Reading a nanobody interface on a putative quinol monooxygenase

The starting design is a nanobody of 124 residues, set against the helices and an adjoining strand of a putative quinol monooxygenase from Plasticicumulans sp.

Target sequence: MLTVIARIEARPEFAACLKQAMLALLAPTRAEPGCLAYELLESSDDPALIFFHERWADRDALEAHWQSAHLLAYRDATKGWIDRRELTVLRPVEP

Starting nanobody: QVQLQESGGGLVQAGGSLRLSCAASEHSDSIITTGWFRQAPGKEREFVAAIEVFGGDTYYADSVKGRFTISRDNAKRTQYLQMSSLKPEDTAVYYCAAGEHLSTRPTPEQYAYWGQGTQVTVSS

The two are predicted to dock like this:
């Protein structure tokens, strides 16, 4: 099981339209095999600071997501609206 | 354990080209980005180029844009740095890196796996 945290800093003038494009990802992503959770979150103070919090069954599911048509189309449409994107793949700490 | 091995460094005249390679010893589920950093004597290690393991998006330091190209062969777990129009300022030890933290503005602290480095020397 893998957790993904993505932190996206939008160009402020595009924050609203970026969030609309991000909302459109939710349903098709949640329908993907191996998607266990897919949440869109925003900073309580900065409307241009947006997060995805994701859980995936395994690496194969996550790789299929990264190659999916809906994600690739989203990234292509929105890359000019983003100042900075950070993404980290995580797993539970084991005893 | 993932180990990274660079090759392809050497001495080249200004205006010349080199191609660096870096192979990973094994697959790791945590590797989502790979890249190249360099360190000149007396300076901090600096970002050169990075590539997303899947999707293939690339990122470059401003100092190398248009001259360097990063690529990756996922089947071989190998990344390449094609360096063209080399300048004396490009002289450095070049390190390949891999990690679980993808950034559009990579820093060395974000990478968990590092090669031993390969020397690139560009003569005037």
């Amino acid at each position: 099981m893998l957790t993904v945290i993505a932190r996206i800093e939008a160009r402020p003038e595009f924050a609203a339209c970026l969030k609309q494009a991000m909302l459109a990802l939710l349903a098709p992503t949640r329908a993907e095999p191996g998607c266990l959770a897919y949440e869109l979150l925003e900073s309580s103070d900065d409307p241009a600071l947006i997060f995805f919090h994701e859980r995936w069954a395994d690496r194969d599911a996550l790789e299929a997501h990264w190659q999916s048509a809906h994600l690739l189309a989203y990234r292509d449409a929105t890359k000019g609206w983003i100042d900075r994107r950070e993404l980290t793949v995580l797993r539970p700490v084991e005893p | 354990q993932v180990q990274l091995q660079e090759s392809g460094g050497g001495l080249v005249q200004a205006g010349g080209s080199l191609r660096l390679s870096c192979a990973a010893s094994e697959h790791s589920d945590s590797i989502i980005t790979t890249g190249w950093f360099r360190q000149a004597p007396g300076k901090e290690r600096e970002f050169v180029a990075a590539i997303e393991v899947f999707g293939g998006d690339t990122y470059y330091a401003d100092s190398v844009k248009g001259r360097f190209t990063i690529s990756r062969d996922n089947a071989k777990r190998t990344q390449y740095l094609q360096m063209s129009s080399l300048k004396p300022e490009d002289t450095a030890v070049y390190y390949c890196a891999a990690g679980e933290h993808l950034s559009t503005r990579p820093t060395p602290e974000q990478y968990a796996y590092w090669g031993q480095g390969t020397q690139v020397t560009v003569s005037s």

Numbering runs sequentially along each chain. All structures and binding effects here are computed predictions, not measurements.

The binder's CDR3 lies along the target strand, where L102, T104 and E100 make backbone hydrogen bonds with target L87, R85 and V89. Binder I32 in CDR1 and F54 in CDR2 both rest against target W66 on a helix. Also in CDR2, E52 forms salt bridges with target R75 and R85, and D57 with R75. Each mutant is made from the best design so far and compared with it.

In CDR3, binder H101 hydrogen-bonds to target E86 and T88, and L102 holds L87 through the backbone. How does binding shift, if at all, with H101K+L102I?

Prediction: It shifts sharply upward, and both changes are kept. K101 forms a salt bridge with E86, while I102 retains the backbone bond and adds packing against L87. Binder E100 trades its backbone bond to V89 for a salt bridge with target R59. Charge pairing and a strand-favoring branched side chain could each help, but neither change is tested alone.

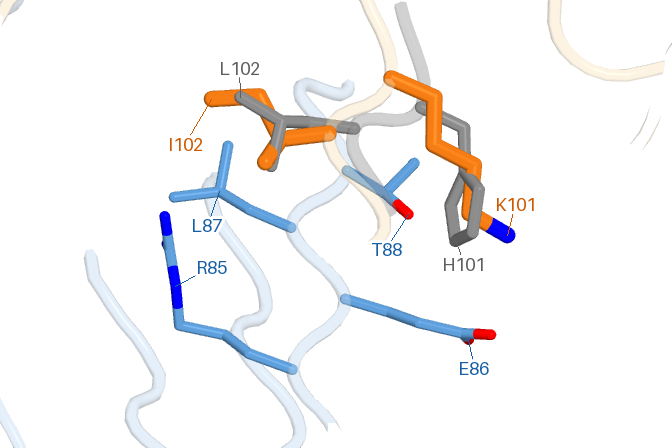
H101K+L102I near target R85, E86, L87 and T88, with old side chains gray, new ones orange and target residues blue. In every panel, a dashed line is a polar contact in that particular model; only those that persist from model to model count as bonds in the text.

Binder G55, in CDR2, only grazes target L72. Does G55I leave binding better or worse?

Prediction: Neither; it looks about equal, and glycine stays. I55 reaches target W66, L72 and R75, so touching more of the target need not bring a gain.

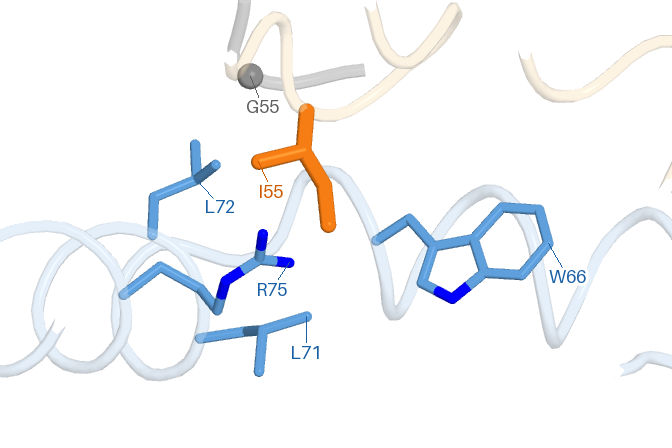
G55I beside target W66, L71, L72 and R75.

Binder Y59, in CDR2, hydrogen-bonds to target R85. Is it true or false that Y59N makes a weaker binder?

Prediction: True, much weaker, so tyrosine stays. N59 has no lasting contact with the target, probably because it is too short to reach R85. The salt bridge from binder E100 to target R59 also disappears.

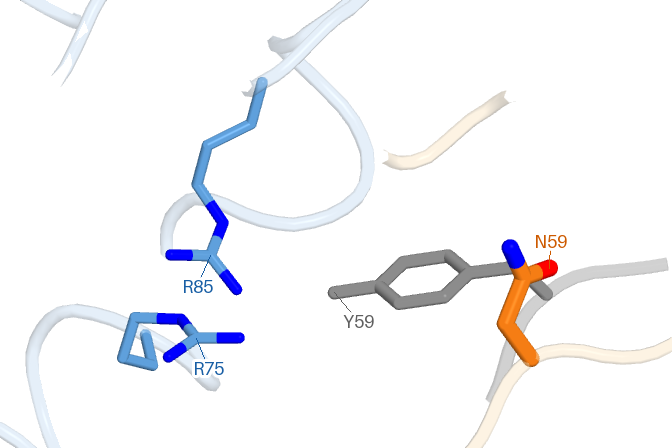
Y59N with target R75 and R85.

Binder S103, in CDR3, only brushes target R85 and E86 at this stage. Suppose S103G were present: would the nanobody be a poorer binder?

Prediction: Yes, a far poorer one, and the change is dropped. G103 brushes the same residues, so its own contacts do not explain the loss. Glycine may loosen the stretch that pairs with the target strand; farther off, binder E100 loses R59 and F54 loses Q67.

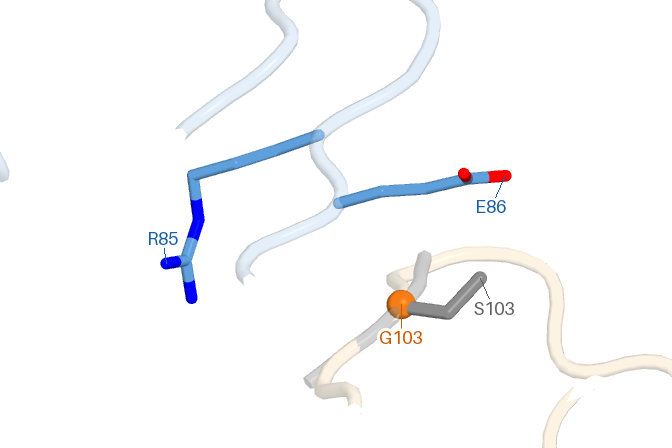
S103G next to target R85 and E86.

Binder I32, in CDR1, leans on target W66. After I32D, does the nanobody bind more or less tightly?

Prediction: Far less tightly, it seems, and isoleucine stays. The mutant cannot be placed on the target with confidence, so its contacts are unknown. A carboxylate is probably a poor substitute for hydrocarbon against a tryptophan ring.

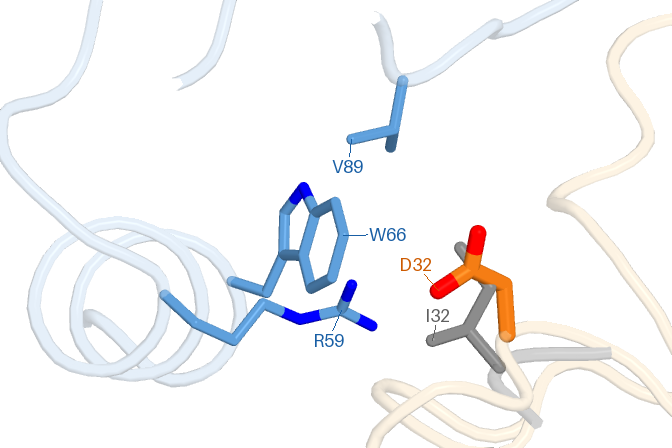
I32D, laid onto the earlier design's pose, with target R59, W66 and V89.

Binder Q110, in CDR3, makes only glancing contact with target E86. Which way, if any, does Q110N move binding?

Prediction: Upward, and N110 is carried forward. It has no steady contact with the target. Binder D57 gains a salt bridge with target K79, while K101 loses its hold on E86. Any benefit is presumably indirect, and this exchange does not clearly explain it.

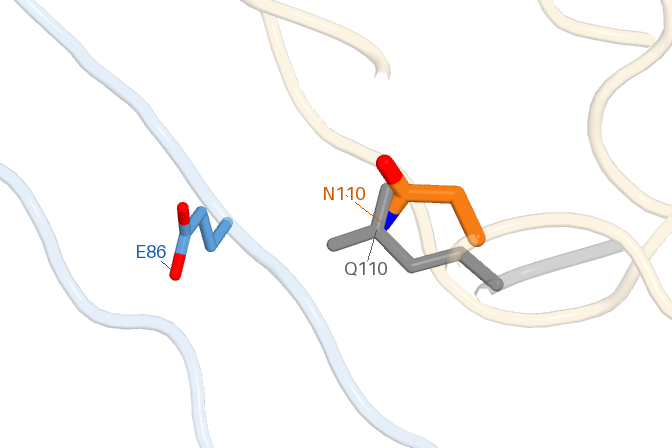
Q110N near target E86.

With N110 in place, binder G55 still just skims target L72. Is binding better or worse with G55I in this background?

Prediction: Neither; it is again about level, and G55 remains. The isoleucine meets W66, L72 and R75 as before. Perhaps the added packing is offset by the loss of glycine's backbone freedom.

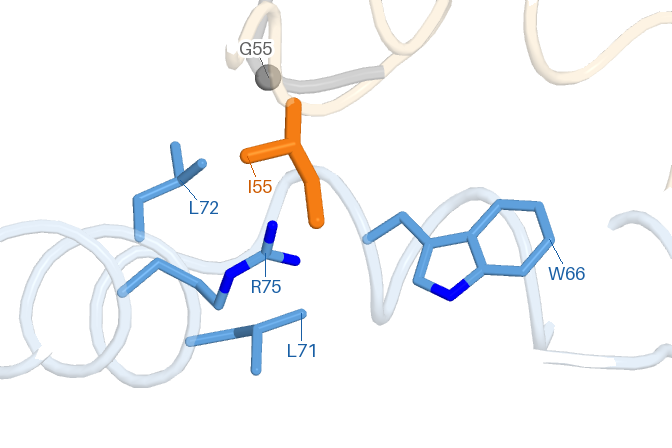
G55I in the N110 background, with target W66, L71, L72 and R75.

Binder R105, in CDR3, hydrogen-bonds to the backbone of target D83 and lies against R84, close to its positive charge. True or false: does R105H weaken binding?

Prediction: False, it strengthens it, and H105 joins the best design so far. Histidine gives up the bond to D83 but still packs against R84. Being mostly neutral, it likely relieves a repulsion that cost more than the hydrogen bond was worth.

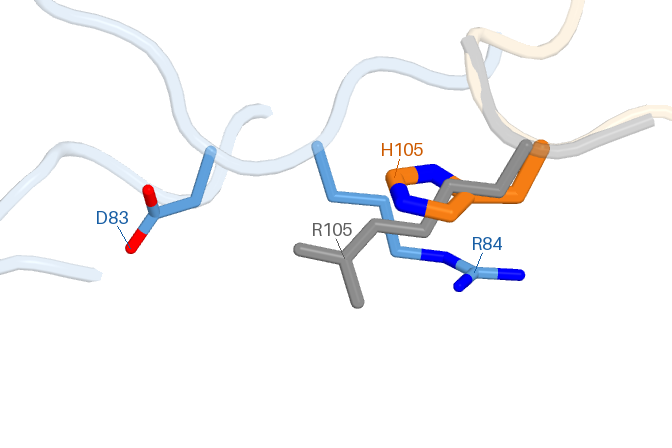
R105H beside target D83 and R84.

Binder S103 now hydrogen-bonds to target E86. Would S103W make a poorer binder?

Prediction: Yes, much poorer, so serine stays. W103 spreads over target R84, R85 and E86 without the hydrogen bond. Binder K101 regains E86, but E100 loses R59. The large ring may fit this charged stretch badly, despite its broader contact.

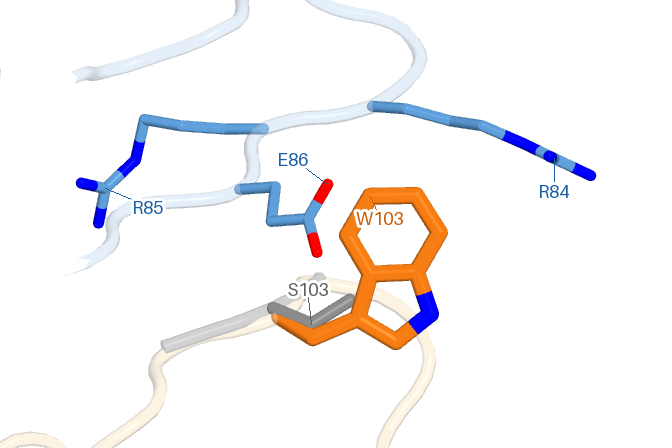
S103W against target R84, R85 and E86.

Binder F54, in CDR2, lies across target E63, W66 and Q67, and S103 bonds to E86. After F54S+S103K, is binding tighter or looser?

Prediction: Much looser, it seems, and neither change is kept. S54 retains only W66, while K103 forms a salt bridge with E86, as does K101. Lost packing on the helix is a plausible cause, though this mutant cannot divide the blame between the changes.

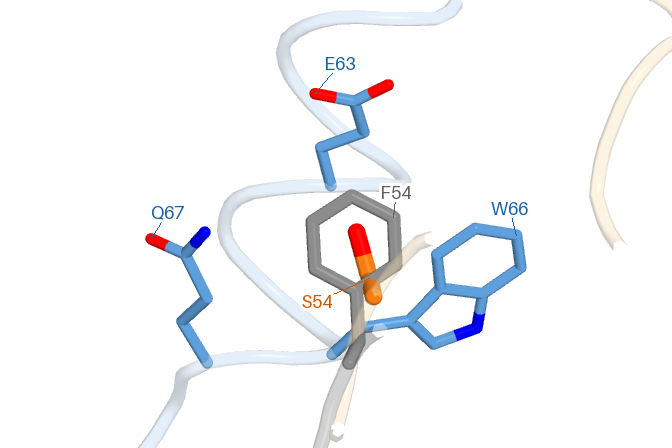
F54S with target E63, W66 and Q67.

Binder F54 thus still covers target E63, W66 and Q67. How does binding respond to F54M alone?

Prediction: It shifts steeply downward, and phenylalanine stays. M54 touches target L62, E63 and W66 but not Q67, and binder E100 loses its salt bridge with R59. Methionine is hydrophobic too, which suggests that the flat, rigid ring is what suits this surface.

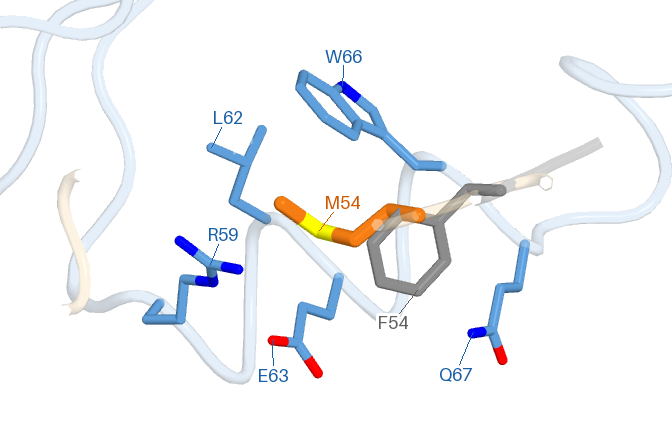
F54M among target R59, L62, E63, W66 and Q67.

Binder T33, in CDR1, has no regular contact with the target. Does T33Q leave binding better or worse?

Prediction: Better, and Q33 is carried forward. It makes no steady contact either, and the hydrogen bond from binder S103 to target E86 is lost. The contacts do not account for the gain, which might arise within the nanobody's own loops.

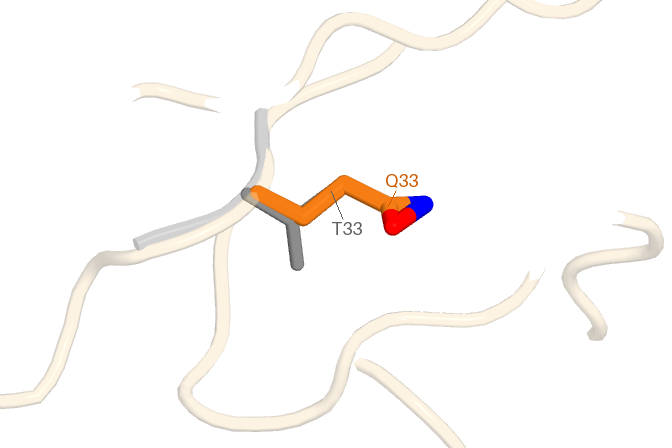
T33Q, with no target residue close enough to be drawn.

Binder S103 is back to lightly touching target R85 and E86. Is it true that S103H gives a weaker binder?

Prediction: True, weaker, so it is set aside. H103 packs against E86 to no apparent profit. Taken with the other replacements here, this suggests that the position needs a small side chain, with glycine too flexible and larger residues too bulky.

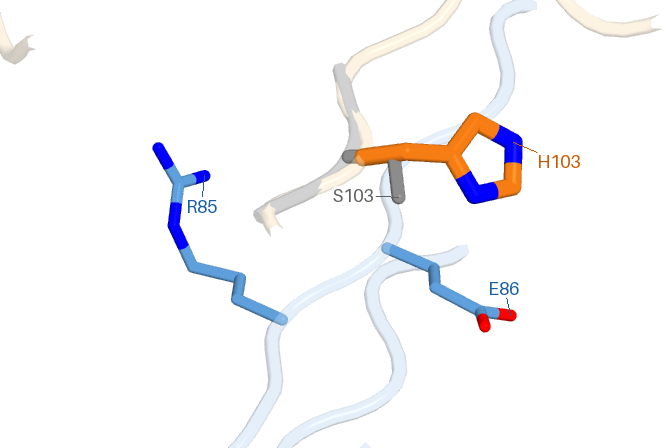
S103H next to target R85 and E86.

In CDR2, binder F54 rests on target E63, W66 and Q67, and D57 forms salt bridges with R75 and K79. Suppose F54L+D57E were present: would binding be poorer?

Prediction: Yes, poorer, and both original residues stay. L54 keeps only E63, E57 keeps only K79, and binder T104 loses its packing against target R84. Each change preserves chemical character but alters shape, and either could be responsible.

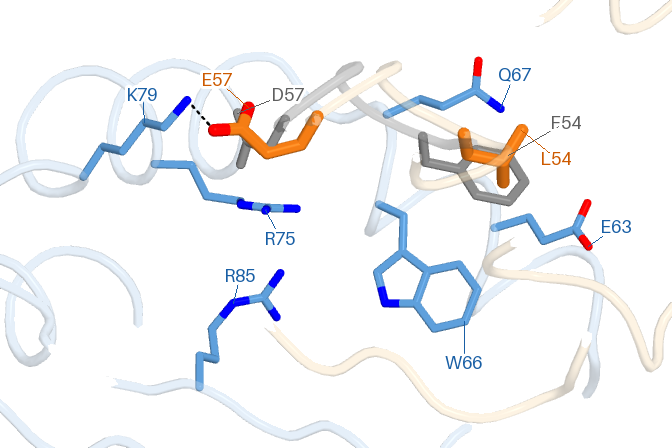
F54L+D57E with target E63, W66, Q67, R75, K79 and R85.

Binder T104, in CDR3, packs against target R84 and R85 and bonds to the R85 backbone through both its own backbone and its side chain. After T104A, does the nanobody hold on more or less firmly?

Prediction: Far less firmly, it seems, so threonine stays. No reliable bound arrangement emerges for this mutant. Alanine lacks both the hydroxyl and the branching, which probably help to fix CDR3 against the target strand.

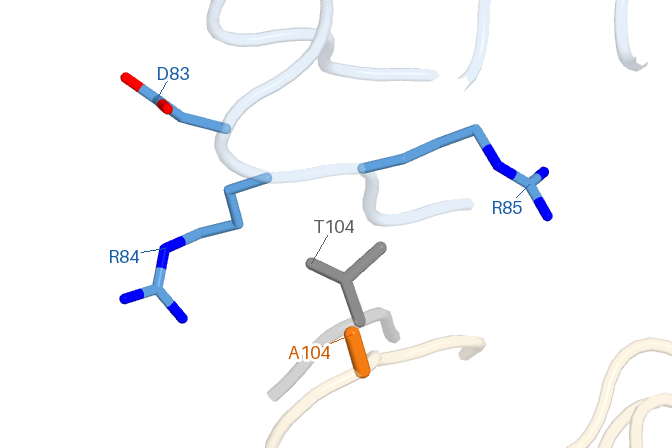
T104A near target D83, R84 and R85.

Binder I32 continues to rest on target W66. What shift in binding, if any, comes with I32Q?

Prediction: A downward one, and I32 is retained. Q32 still packs against W66, so the loss seems to concern the quality of that contact. Neutral glutamine costs less than charged aspartate did, consistent with a site that prefers a nonpolar side chain.

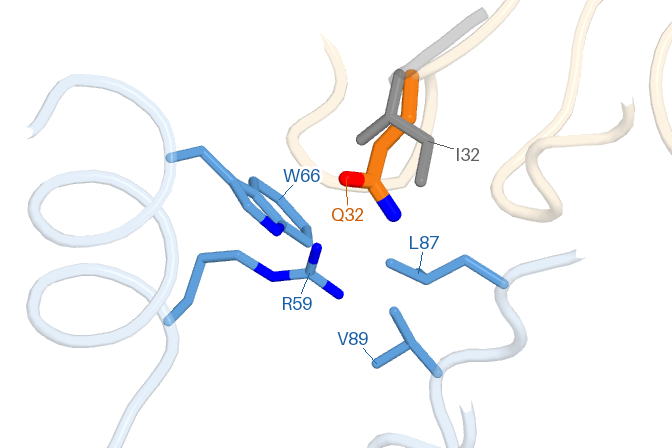
I32Q with target R59, W66, L87 and V89.

Binder F54 sits against target E63, W66 and Q67. Is binding better or worse with F54G?

Prediction: Far worse, and the change is dropped. G54 makes a backbone hydrogen bond to Q67, but the packing is gone, as is the salt bridge from binder E100 to target R59. This single change supports the inference that the ring helps to seat the nanobody on the helix.

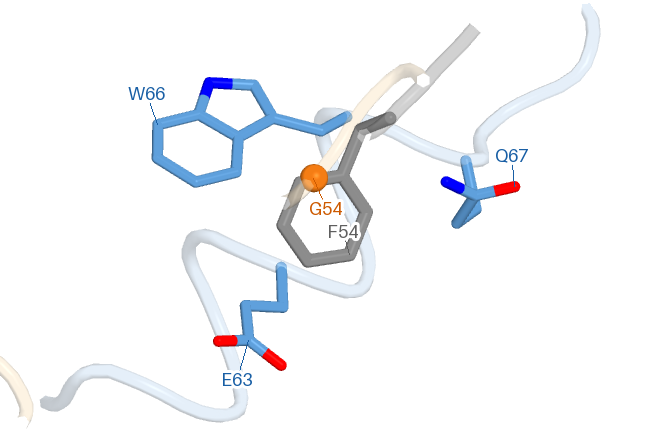
F54G beside target E63, W66 and Q67.

The best design overall carries T33Q+H101K+L102I+R105H+Q110N. It is predicted to bind far better than the start, and its interface is modelled with confidence.

Final nanobody: QVQLQESGGGLVQAGGSLRLSCAASEHSDSIIQTGWFRQAPGKEREFVAAIEVFGGDTYYADSVKGRFTISRDNAKRTQYLQMSSLKPEDTAVYYCAAGEKISTHPTPENYAYWGQGTQVTVSS

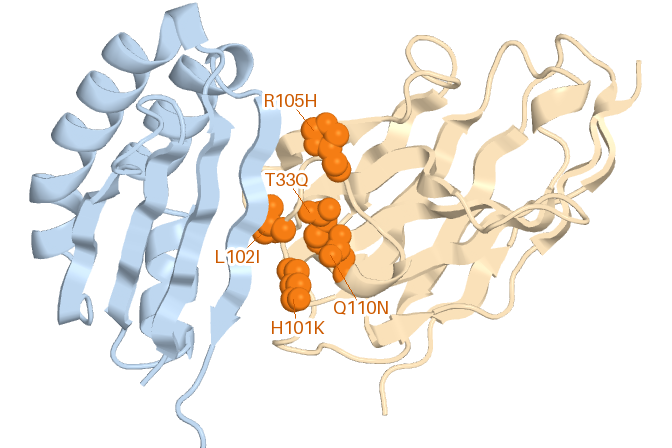
The final complex, with the target pale blue, the binder pale orange and side chains that differ from the start as orange spheres.

Against this target, the predictions favor a binder that grips both the helix around W66 and the strand from R84 to L87. On the helix, they favor nonpolar isoleucine at binder position 32 and the phenylalanine ring at 54. Along the strand, they favor backbone pairing through I102 and T104, threonine's hydroxyl at 104, a small serine at 103, and histidine over arginine at 105, beside target R84.

Acidic binder residues meet the target's positive charges in the final model: E52 pairs with R75 and R85, D57 with R75 and K79, and E100 with R59. Tyrosine is favored over asparagine at binder position 59, and Q33 and N110 are favored too, though none of these holds a steady contact in that model. Neither does K101, whose separate worth is unknown.

The predictions argue against polar or charged residues at binder position 32, losing the ring at 54, glycine or bulk at 103, and trimming 104 to alanine. Added contact alone is a poor guide, since isoleucine at 55 and tryptophan at 103 both touch more of the target without improving predicted binding.